A loop phenylalanine marks this site on a universal stress protein from Cyclophyllidea, along with a proline-rich stretch and several charged strand residues. The binder is an antibody Fv, numbered sequentially along each chain. All structures and binding outcomes here are computed, not measured.

Target sequence: MTSEPPVSPRIIIMPVDDSPHCERAFNWYLKRAHRPEDKLILVHVIQPRYVSPPGGIVIEHAVTNKSSSTNERIEVGKQVLDKYAQKCKKANFIYETTLKADADPGKAIIQVGDDYFANLIVIASRGMSKARRTILGSASHYVVYHSGIPVLVVPPAKRSSASFEAEVEQAKKD

Starting design: VH: QVQLQESGPGLVKPSQTLSLTCSFSGFSISDKRFKYGWIRQPSGKGLEWLAHIASSGKTYYNPSLKSRLTISKDTSKNQVSLKITSVTAADTAVYFCARSYRFSPTKASWGQGTLVTVSS VL: DIQMTQSTSSLSASVGDRVTITCRASQSVSFNVNWYQQKPGKAVKLLIYWARLLLSGVPSRFSGSGSGTDYTLTISSLQQEDFATYFCQQRKSLPWTFGQGTKLEIK

Predicted starting complex, target first:
């Protein structure tokens, strides 16, 4: 009789946004890293927006205020999570979605990891942004430095073959 | 081998306080990865979660009995306790203690249960 | 509170039968479903966690499936020792609630 070794379940945190970087990270996890015993926690973080009317009144309920701007961010976040939930359904994954509001997405991601006692964070190195950093770009940097659990960073798409060949040719001249 | 043993009074009169104790052997309840709870089952009926206590000492109670329940743990005696105040015949049940792994049930254990009857 | 409903309270079957027990949550529980087996005079035994993962030592004839609000426990070829009451439980949010149970009886 052969006994199989015990299989330890894993809880995987995957922060997502509506970017090709997150789609690449998800597809990499799907093809290369997923185990049947994984539970995938899909996290989207929205940043609350403060409204400072003239006169300096502090809006203590800005996060709970159902203004059109806040509601739009919540609906977009739900749409992002639903997109990845559908990908999980097609892949027959065990998964859960969670939407968080936090001014600091990296801290929120780490807190979700702590709350779920997660084993691994899988994060894209850059989110969607033409600026130097997106929410997931800044978040991935923060998460790598502050995480108490392993972090797997999926880099952006490889440079083109022409770019790689140019690098090789330059190294030969040096 | 982890073993959980419930002990209780067997019989309690209405309006009194029911006190239950769960003793652990082969395991220390100071292990922060686990939480501890109580479930009951009236005769011929379904299971009802009552309370649990986290390793931090934070407690959680079923709202249907909320003010009547107290769960506690005593790490020096390696015991978890439940008190139910103002008992009635509806509190007659088999009472189970349980240990569960905080983040998954892969190391879950239940005791064998102890019957408590509330009768005059 | 999330309610768990097992619409069948009792089910008659014979050894060798394929048996399916269903459980419906009043809202999505995101695979946070356990299945338990209870026999008279015995401790409650966990069979399945996260809706479909078998605990080590549970026979492979047991399987779990489902998502969202609808979950099932299947016994592929019923054995004499499988006659028992089966409970689902959600652990998505407190209070952790159980289904009413499905008693599996010898036909």
């Amino acid at each position: 009789m052969t006994s199989e070794p015990p299989v330890s379940p894993r809880i995987i945190i995957m922060p997502v946004d509506d970017s090709p970087h997150c789609e690449r990270a998800f597809n990499w996890y799907l093809k290369r890293a997923h185990r049947p015993e994984d539970k995938l926690i899909l996290v989207h973080v929205i940043q609350p927006r403060y409204v400072s009317p003239p006169g300096g009144i502090v809006i203590e309920h800005a996060v709970t205020n159902k203004s059109s701007s806040t509601n739009e961010r919540i609906e977009v976040g739900k749409q992002v999570l639903d997109k990845y939930a559908q990908k999980c359904k097609k892949a027959n994954f065990i998964y859960e979605t969670t939407l968080k509001a936090d001014a600091d997405p990296g801290k929120a991601i780490i807190q979700v990891g702590d709350d779920y006692f997660a084993n691994l964070i899988v994060i894209a190195s850059r989110g969607m942004s033409k600026a130097r950093r997106t929410i997931l770009g800044s978040a991935s940097h923060y998460v790598v430095y502050h995480s108490g659990i392993p972090v797997l960073v999926v880099p952006p798409a490889k440079r083109s073959s022409a770019s790689f060949e140019a690098e090789v040719e330059q190294a030969k001249k040096d | 081998q982890v073993q959980l043993q419930e002990s209780g009074p067997g019989l309690v009169k209405p309006s009194q306080t029911l006190s239950l104790t769960c003793s652990f052997s082969g395991f220390s309840i100071s292990d922060k990865r686990f939480k501890y709870g109580w479930i009951r089952q009236p005769s011929g009926k379904g299971l009802e979660w009552l309370a649990h206590i986290a390793s931090s000492g934070k407690t959680y109670y079923n709202p249907s009995l909320k003010s009547r329940l107290t769960i506690s743990k005593d790490t020096s005696k390696n015991q978890v306790s439940l008190k139910i105040t103002s008992v009635t015949a509806a509190d007659t049940a088999v009472y189970f203690c349980a240990r569960s792994y905080r983040f998954s049930p892969t190391k879950a254990s239940w005791g064998q249960g102890t019957l408590v009857t509330v009768s005059s | 509170d999330i309610q768990m409903t097992q619409s069948t309270s009792s089910l008659s079957a014979s050894v060798g039968d394929r048996v399916t027990i269903t459980c419906r949550a009043s809202q999505s529980v995101s695979f946070n479903v356990n299945w338990y087996q209870q026999k008279p005079g015995k401790a409650v035994k966990l069979l399945i966690y996260w809706a479909r993962l078998l605990l080590s030592g549970v026979p492979s004839r047991f399987s779990g499936s489902g998502s969202g609000t609808d979950y099932t426990l299947t016994i592929s070829s019923l054995q004499q020792e499988d006659f028992a009451t089966y409970f689902c439980q959600q652990r998505k949010s407190l209070p952790w609630t159980f289904g009413q149970g499905t008693k599996l009886e010898i036909k």

## Candidate 1

What does light-chain F31L/N32W/W50M/R52I do to the complex? It greatly weakens predicted binding, leaving no reliable pose. In the start, light-chain Asn32 hydrogen-bonds to target Lys39 and Glu96, while light-chain Trp50 rests against target Pro9, Ile11, Lys39 and Ile94. The replacements probably reproduce neither the compact amide nor the broad ring.

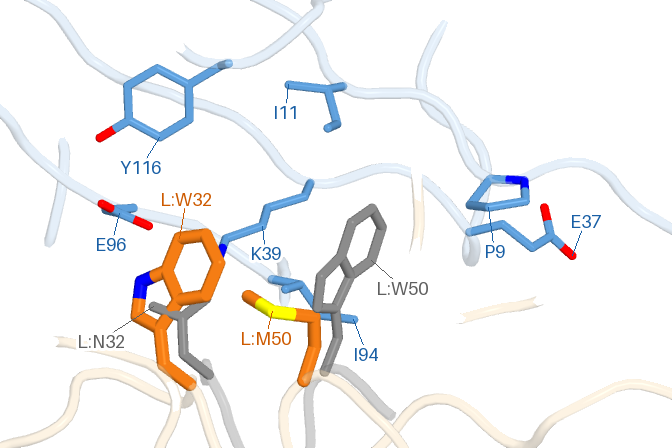
Light-chain W50M/N32W on the earlier pose, with old side chains gray, new ones orange and target residues, including Lys39 and Glu96, blue. Here and below, any dashes link polar atoms that lie close in one sampled model; a bond that most other predictions lack is treated as absent in the text.

## Candidate 2

Is heavy-chain F103M with light-chain S30K/Y49F/R52I affinity-enhancing, affinity-reducing or neutral? Strongly affinity-reducing, the prediction says. Heavy-chain Phe103 originally meets target Phe117, and light-chain Arg52 hydrogen-bonds to target Asn92. Isoleucine's side chain cannot form such bonds, which may help explain the uncertain docking.

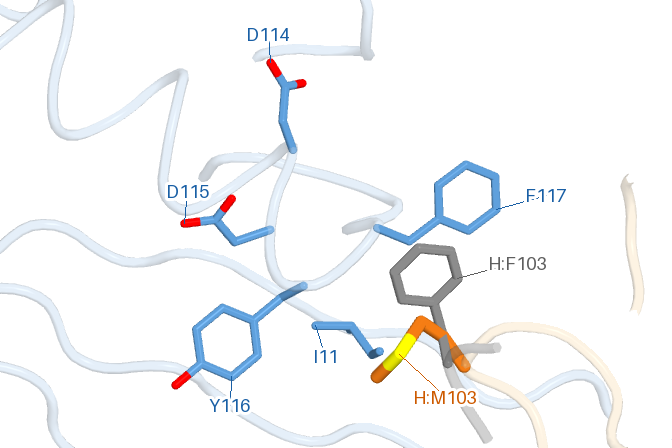
Heavy-chain F103M on the earlier pose, near target Tyr116 and Phe117.

## Candidate 3

Which way does binding move with heavy-chain Y101G/F103W? Sharply downward in the model, with no dependable placement. Tryptophan may be too bulky beside target Phe117. Alternatively, although heavy-chain Tyr101 has no steady target contact, glycine there may loosen CDR-H3.

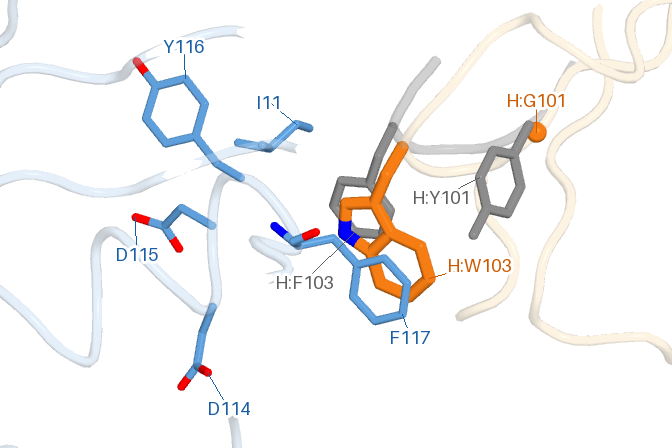
Heavy-chain Y101G/F103W on the earlier pose, with target Ile11 and Phe117.

## Candidate 4

Does heavy-chain K58S/T59K/F103A with light-chain S30G reduce the binder's hold? Yes, the predicted hold is much reduced and the pose unclear. The side chains meeting target Phe117 and Glu96 both shrink, while the CDR-H2 changes affect no steady contact. Their separate effects are unknown.

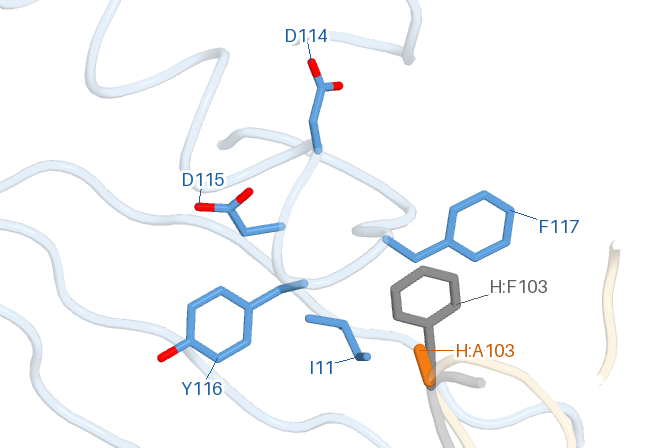
Heavy-chain F103A on the earlier pose, near target Tyr116 and Phe117.

## Candidate 5

Is heavy-chain F103I with light-chain R52H cause for concern? Yes, binding is predicted to worsen greatly, and no convincing pose emerges. Isoleucine stays hydrophobic where phenylalanine met target Phe117. Histidine may lack arginine's reach toward target Asn92 and Ile94.

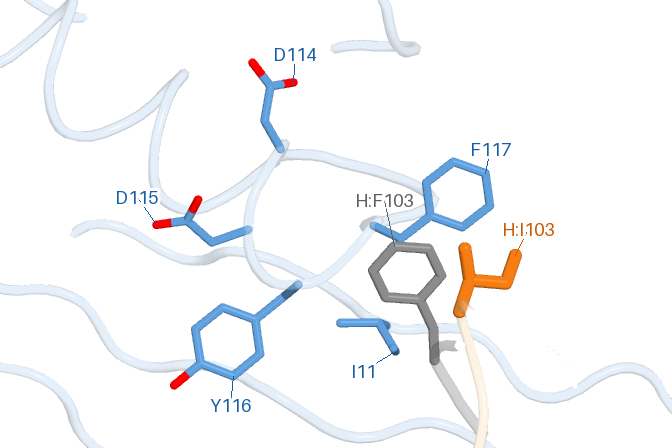
Heavy-chain F103I on the earlier pose, near target Ile11 and Phe117.

## Candidate 6

What does heavy-chain K32P/Y36V/T106V with light-chain S30G do to the complex? The modelled complex becomes far weaker and poorly defined. Heavy-chain Thr106 originally touches target Pro9, and light-chain Ser30 touches target Glu96. Disturbing either could matter, as could reshaping CDR-H1.

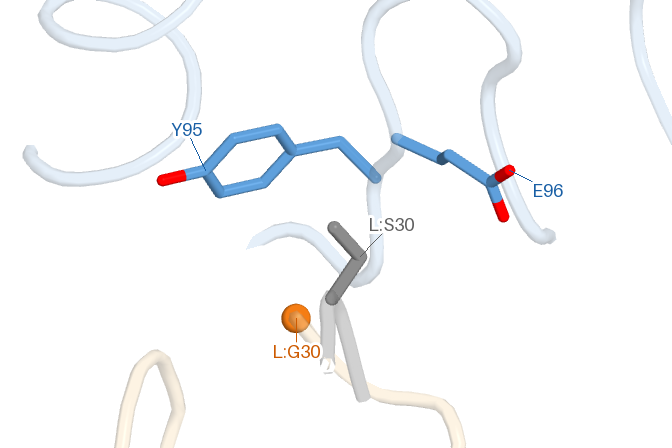
Light-chain S30G on the earlier pose, beside target Tyr95 and Glu96.

## Candidate 7

How would heavy-chain F103L with light-chain S30D/R52W/K92H be classified? As strongly reducing predicted affinity, with no trustworthy pose. Light-chain Lys92 forms a salt bridge with target Glu96 in the start. Substituting mostly neutral histidine and adding aspartate nearby could turn attraction into repulsion.

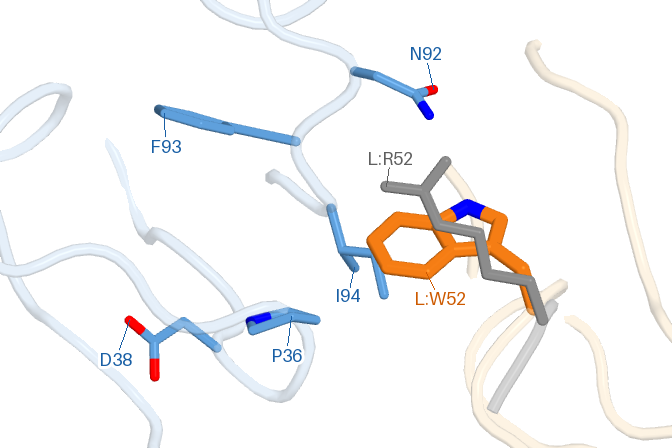
Light-chain R52W on the earlier pose, near target Asn92 and Ile94.

## Candidate 8

In which direction does heavy-chain S56D/F103G/A108D with light-chain R52S shift binding? Far downward, by prediction, leaving the docking unresolved. Glycine offers target Phe117 no side chain, and serine is probably too short to replace arginine against target Asn92 and Ile94.

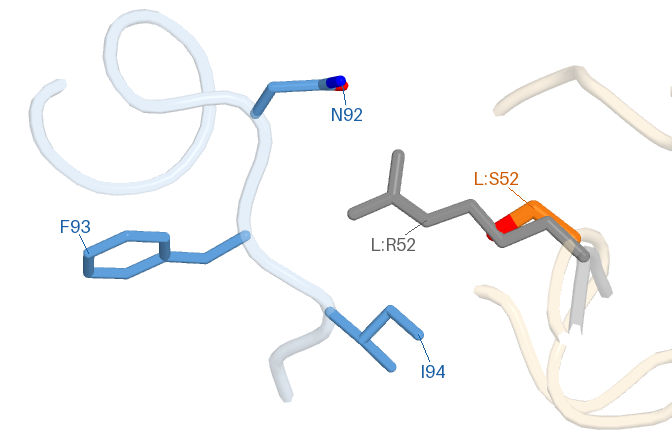
Light-chain R52S on the earlier pose, near target Asn92, Phe93 and Ile94.

## Candidate 9

Does light-chain S30K/R52E loosen the hold? Yes, the computed hold is far weaker and the placement uncertain, so the start remains the running best. Unlike arginine, glutamate cannot donate a hydrogen bond to the backbone of target Asn92. Any attraction between the new lysine and target Glu96 apparently fails to compensate.

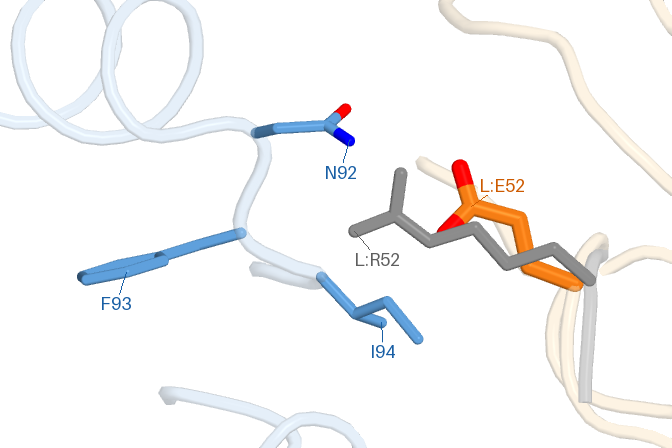
Light-chain R52E on the earlier pose, near target Asn92 and Ile94.

## Candidate 10

Is heavy-chain F103I with light-chain R91S cause for concern? No, predicted binding improves, and both changes enter the running best. Isoleucine keeps the contact with target Phe117, while light-chain position 91 has no steady target contact before or after. These contacts do not explain the gain, but F103I's presence here casts suspicion on R52H in candidate 5.

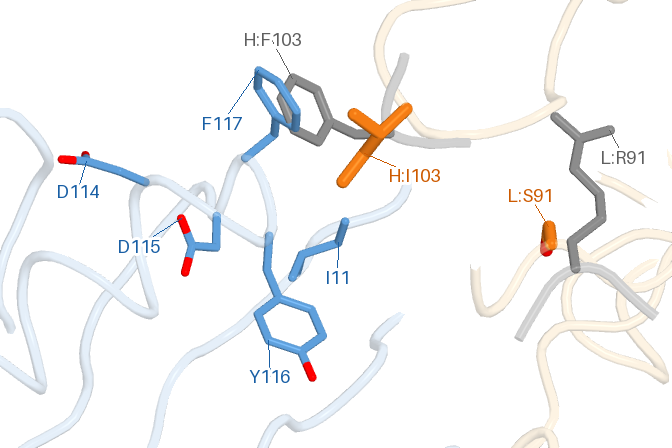
Heavy-chain F103I and light-chain R91S, with target Tyr116 and Phe117.

## Candidate 11

What does light-chain F31V/N32D/Y49R/W50L do to the complex? It weakens predicted binding severely, with no settled pose. Light-chain Phe31 lies against target Ile94 and Tyr95 in the running best. As in candidate 1, its ring and that of light-chain Trp50 give way to smaller side chains, which may cover this surface poorly.

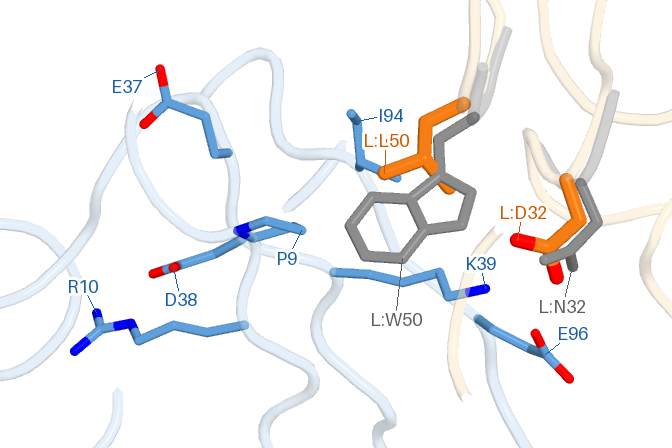
Light-chain W50L/N32D on the earlier pose, near target Pro9, Lys39 and Glu96.

## Candidate 12

Is heavy-chain F34E/I103A with light-chain F31H/R52S affinity-enhancing, affinity-reducing or neutral? Strongly affinity-reducing in the model, which cannot place the binder reliably. Both light-chain positions previously touched target Ile94, and their smaller, polar replacements may suit its hydrocarbon side chain less well. The heavy-chain changes could also contribute.

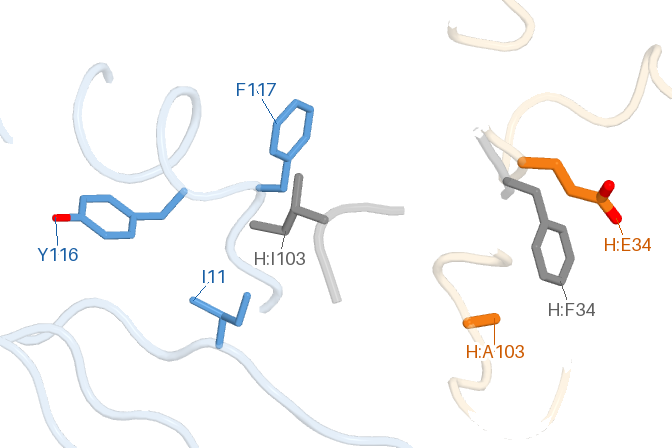
Heavy-chain I103A/F34E on the earlier pose, with target Tyr116 and Phe117.

## Candidate 13

Which way does binding move with heavy-chain I103F and light-chain S30L/N32H/S56W? Steeply downward, by prediction, with the pose in doubt. Phenylalanine already fits against target Phe117 in the start, so the light-chain changes are likelier causes. Leucine and histidine may crowd target Glu96, where serine and asparagine sat.

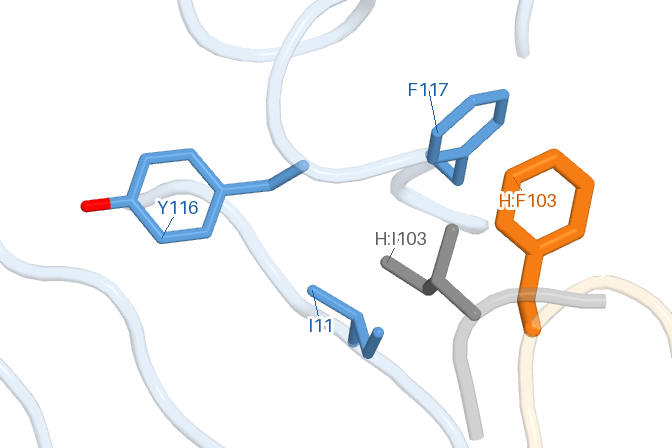
Heavy-chain I103F on the earlier pose, near target Ile11 and Phe117.

## Candidate 14

Does heavy-chain S56D/I103A/S104L/P105R reduce the hold? No, the predicted hold becomes firmer, making this the running best. Heavy-chain Ala103 still meets target Phe117, and heavy-chain Leu104 settles against target Pro9, which serine only grazed. Leucine plausibly suits that nonpolar ring better.

Also in the heavy chain, Arg105 brushes target Tyr116 and Asp56 makes no steady contact. Unchanged heavy-chain Arg99 gains a salt bridge to target Glu4, while heavy-chain Tyr101 hydrogen-bonds to that glutamate and contacts target Pro5. No single change can take the credit.

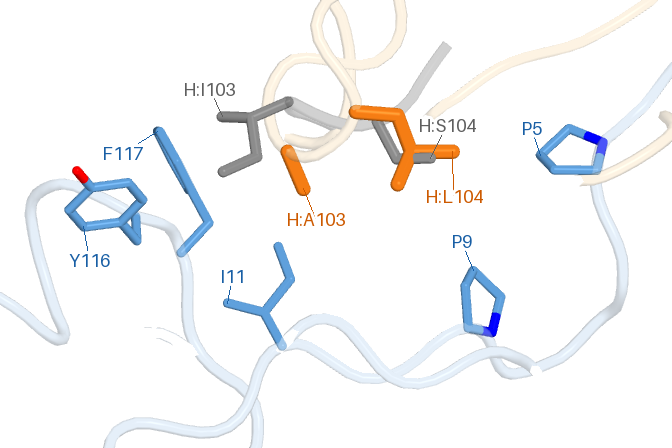
Heavy-chain I103A/S104L with target Pro5, Pro9 and Phe117.

## Candidate 15

Is heavy-chain K32P/T59I/S100G/K107F cause for concern? No, binding is expected to improve, and these changes join the running best. None of these positions steadily touches the target before or after. Light-chain Tyr49 gains packing against target Pro9, while heavy-chain Arg99 and Tyr101 lose their bonds to target Glu4. The contacts leave the gain largely unexplained, though altered loop shape could contribute.

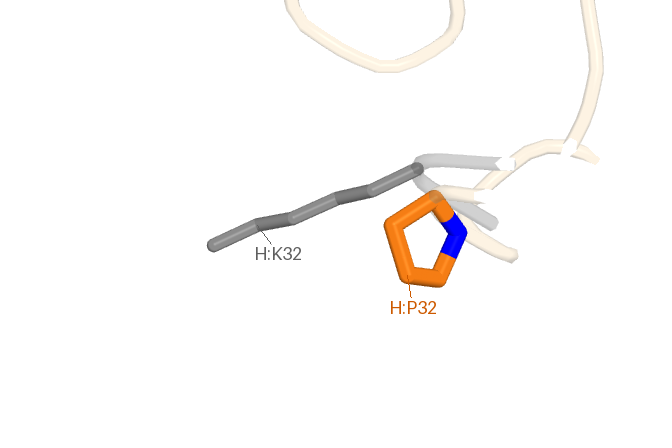
Heavy-chain K32P, with no target residue close enough to be drawn.

## The resulting design

Which design comes out best? Candidate 15, which builds on candidates 10 and 14. Its predicted binding is far better than the start's, and its interface is confidently modelled.

Final design: VH: QVQLQESGPGLVKPSQTLSLTCSFSGFSISDPRFKYGWIRQPSGKGLEWLAHIASDGKIYYNPSLKSRLTISKDTSKNQVSLKITSVTAADTAVYFCARGYRALRTFASWGQGTLVTVSS VL: DIQMTQSTSSLSASVGDRVTITCRASQSVSFNVNWYQQKPGKAVKLLIYWARLLLSGVPSRFSGSGSGTDYTLTISSLQQEDFATYFCQQSKSLPWTFGQGTKLEIK

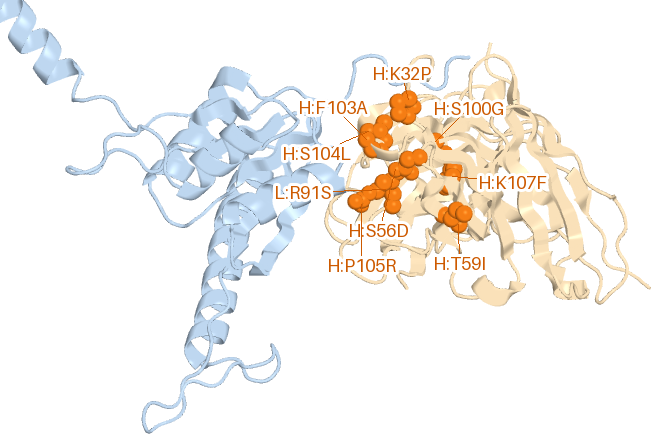
The whole final complex, with the target pale blue, the binder pale orange and side chains that differ from the start as orange spheres.

## What the target wants

What do the predictions favor? In the light chain, they favor aromatic Phe31 and Trp50 around target Ile94, and Tyr49 against target Pro5 and Pro9. They also favor matched polar partners: compact light-chain Asn32 for target Lys39 and Glu96, positive light-chain Lys92 for target Glu96, and long, hydrogen-bond-donating light-chain Arg52 for target Asn92.

In the heavy chain, they favor nonpolar packing from CDR-H3, with Tyr101 on target Pro5, Leu104 on target Pro9, and position 103 joining Arg102 against target Phe117. Heavy-chain position 103 need not be aromatic, since isoleucine and alanine each serve in a suitable background.

The predictions discourage stripping the light-chain rings, placing acidic or bulky groups beside target Glu96, and replacing light-chain Ser30 or Arg52. Every candidate that does so fares far worse, though each carries several changes, so the blame at any one position remains an inference.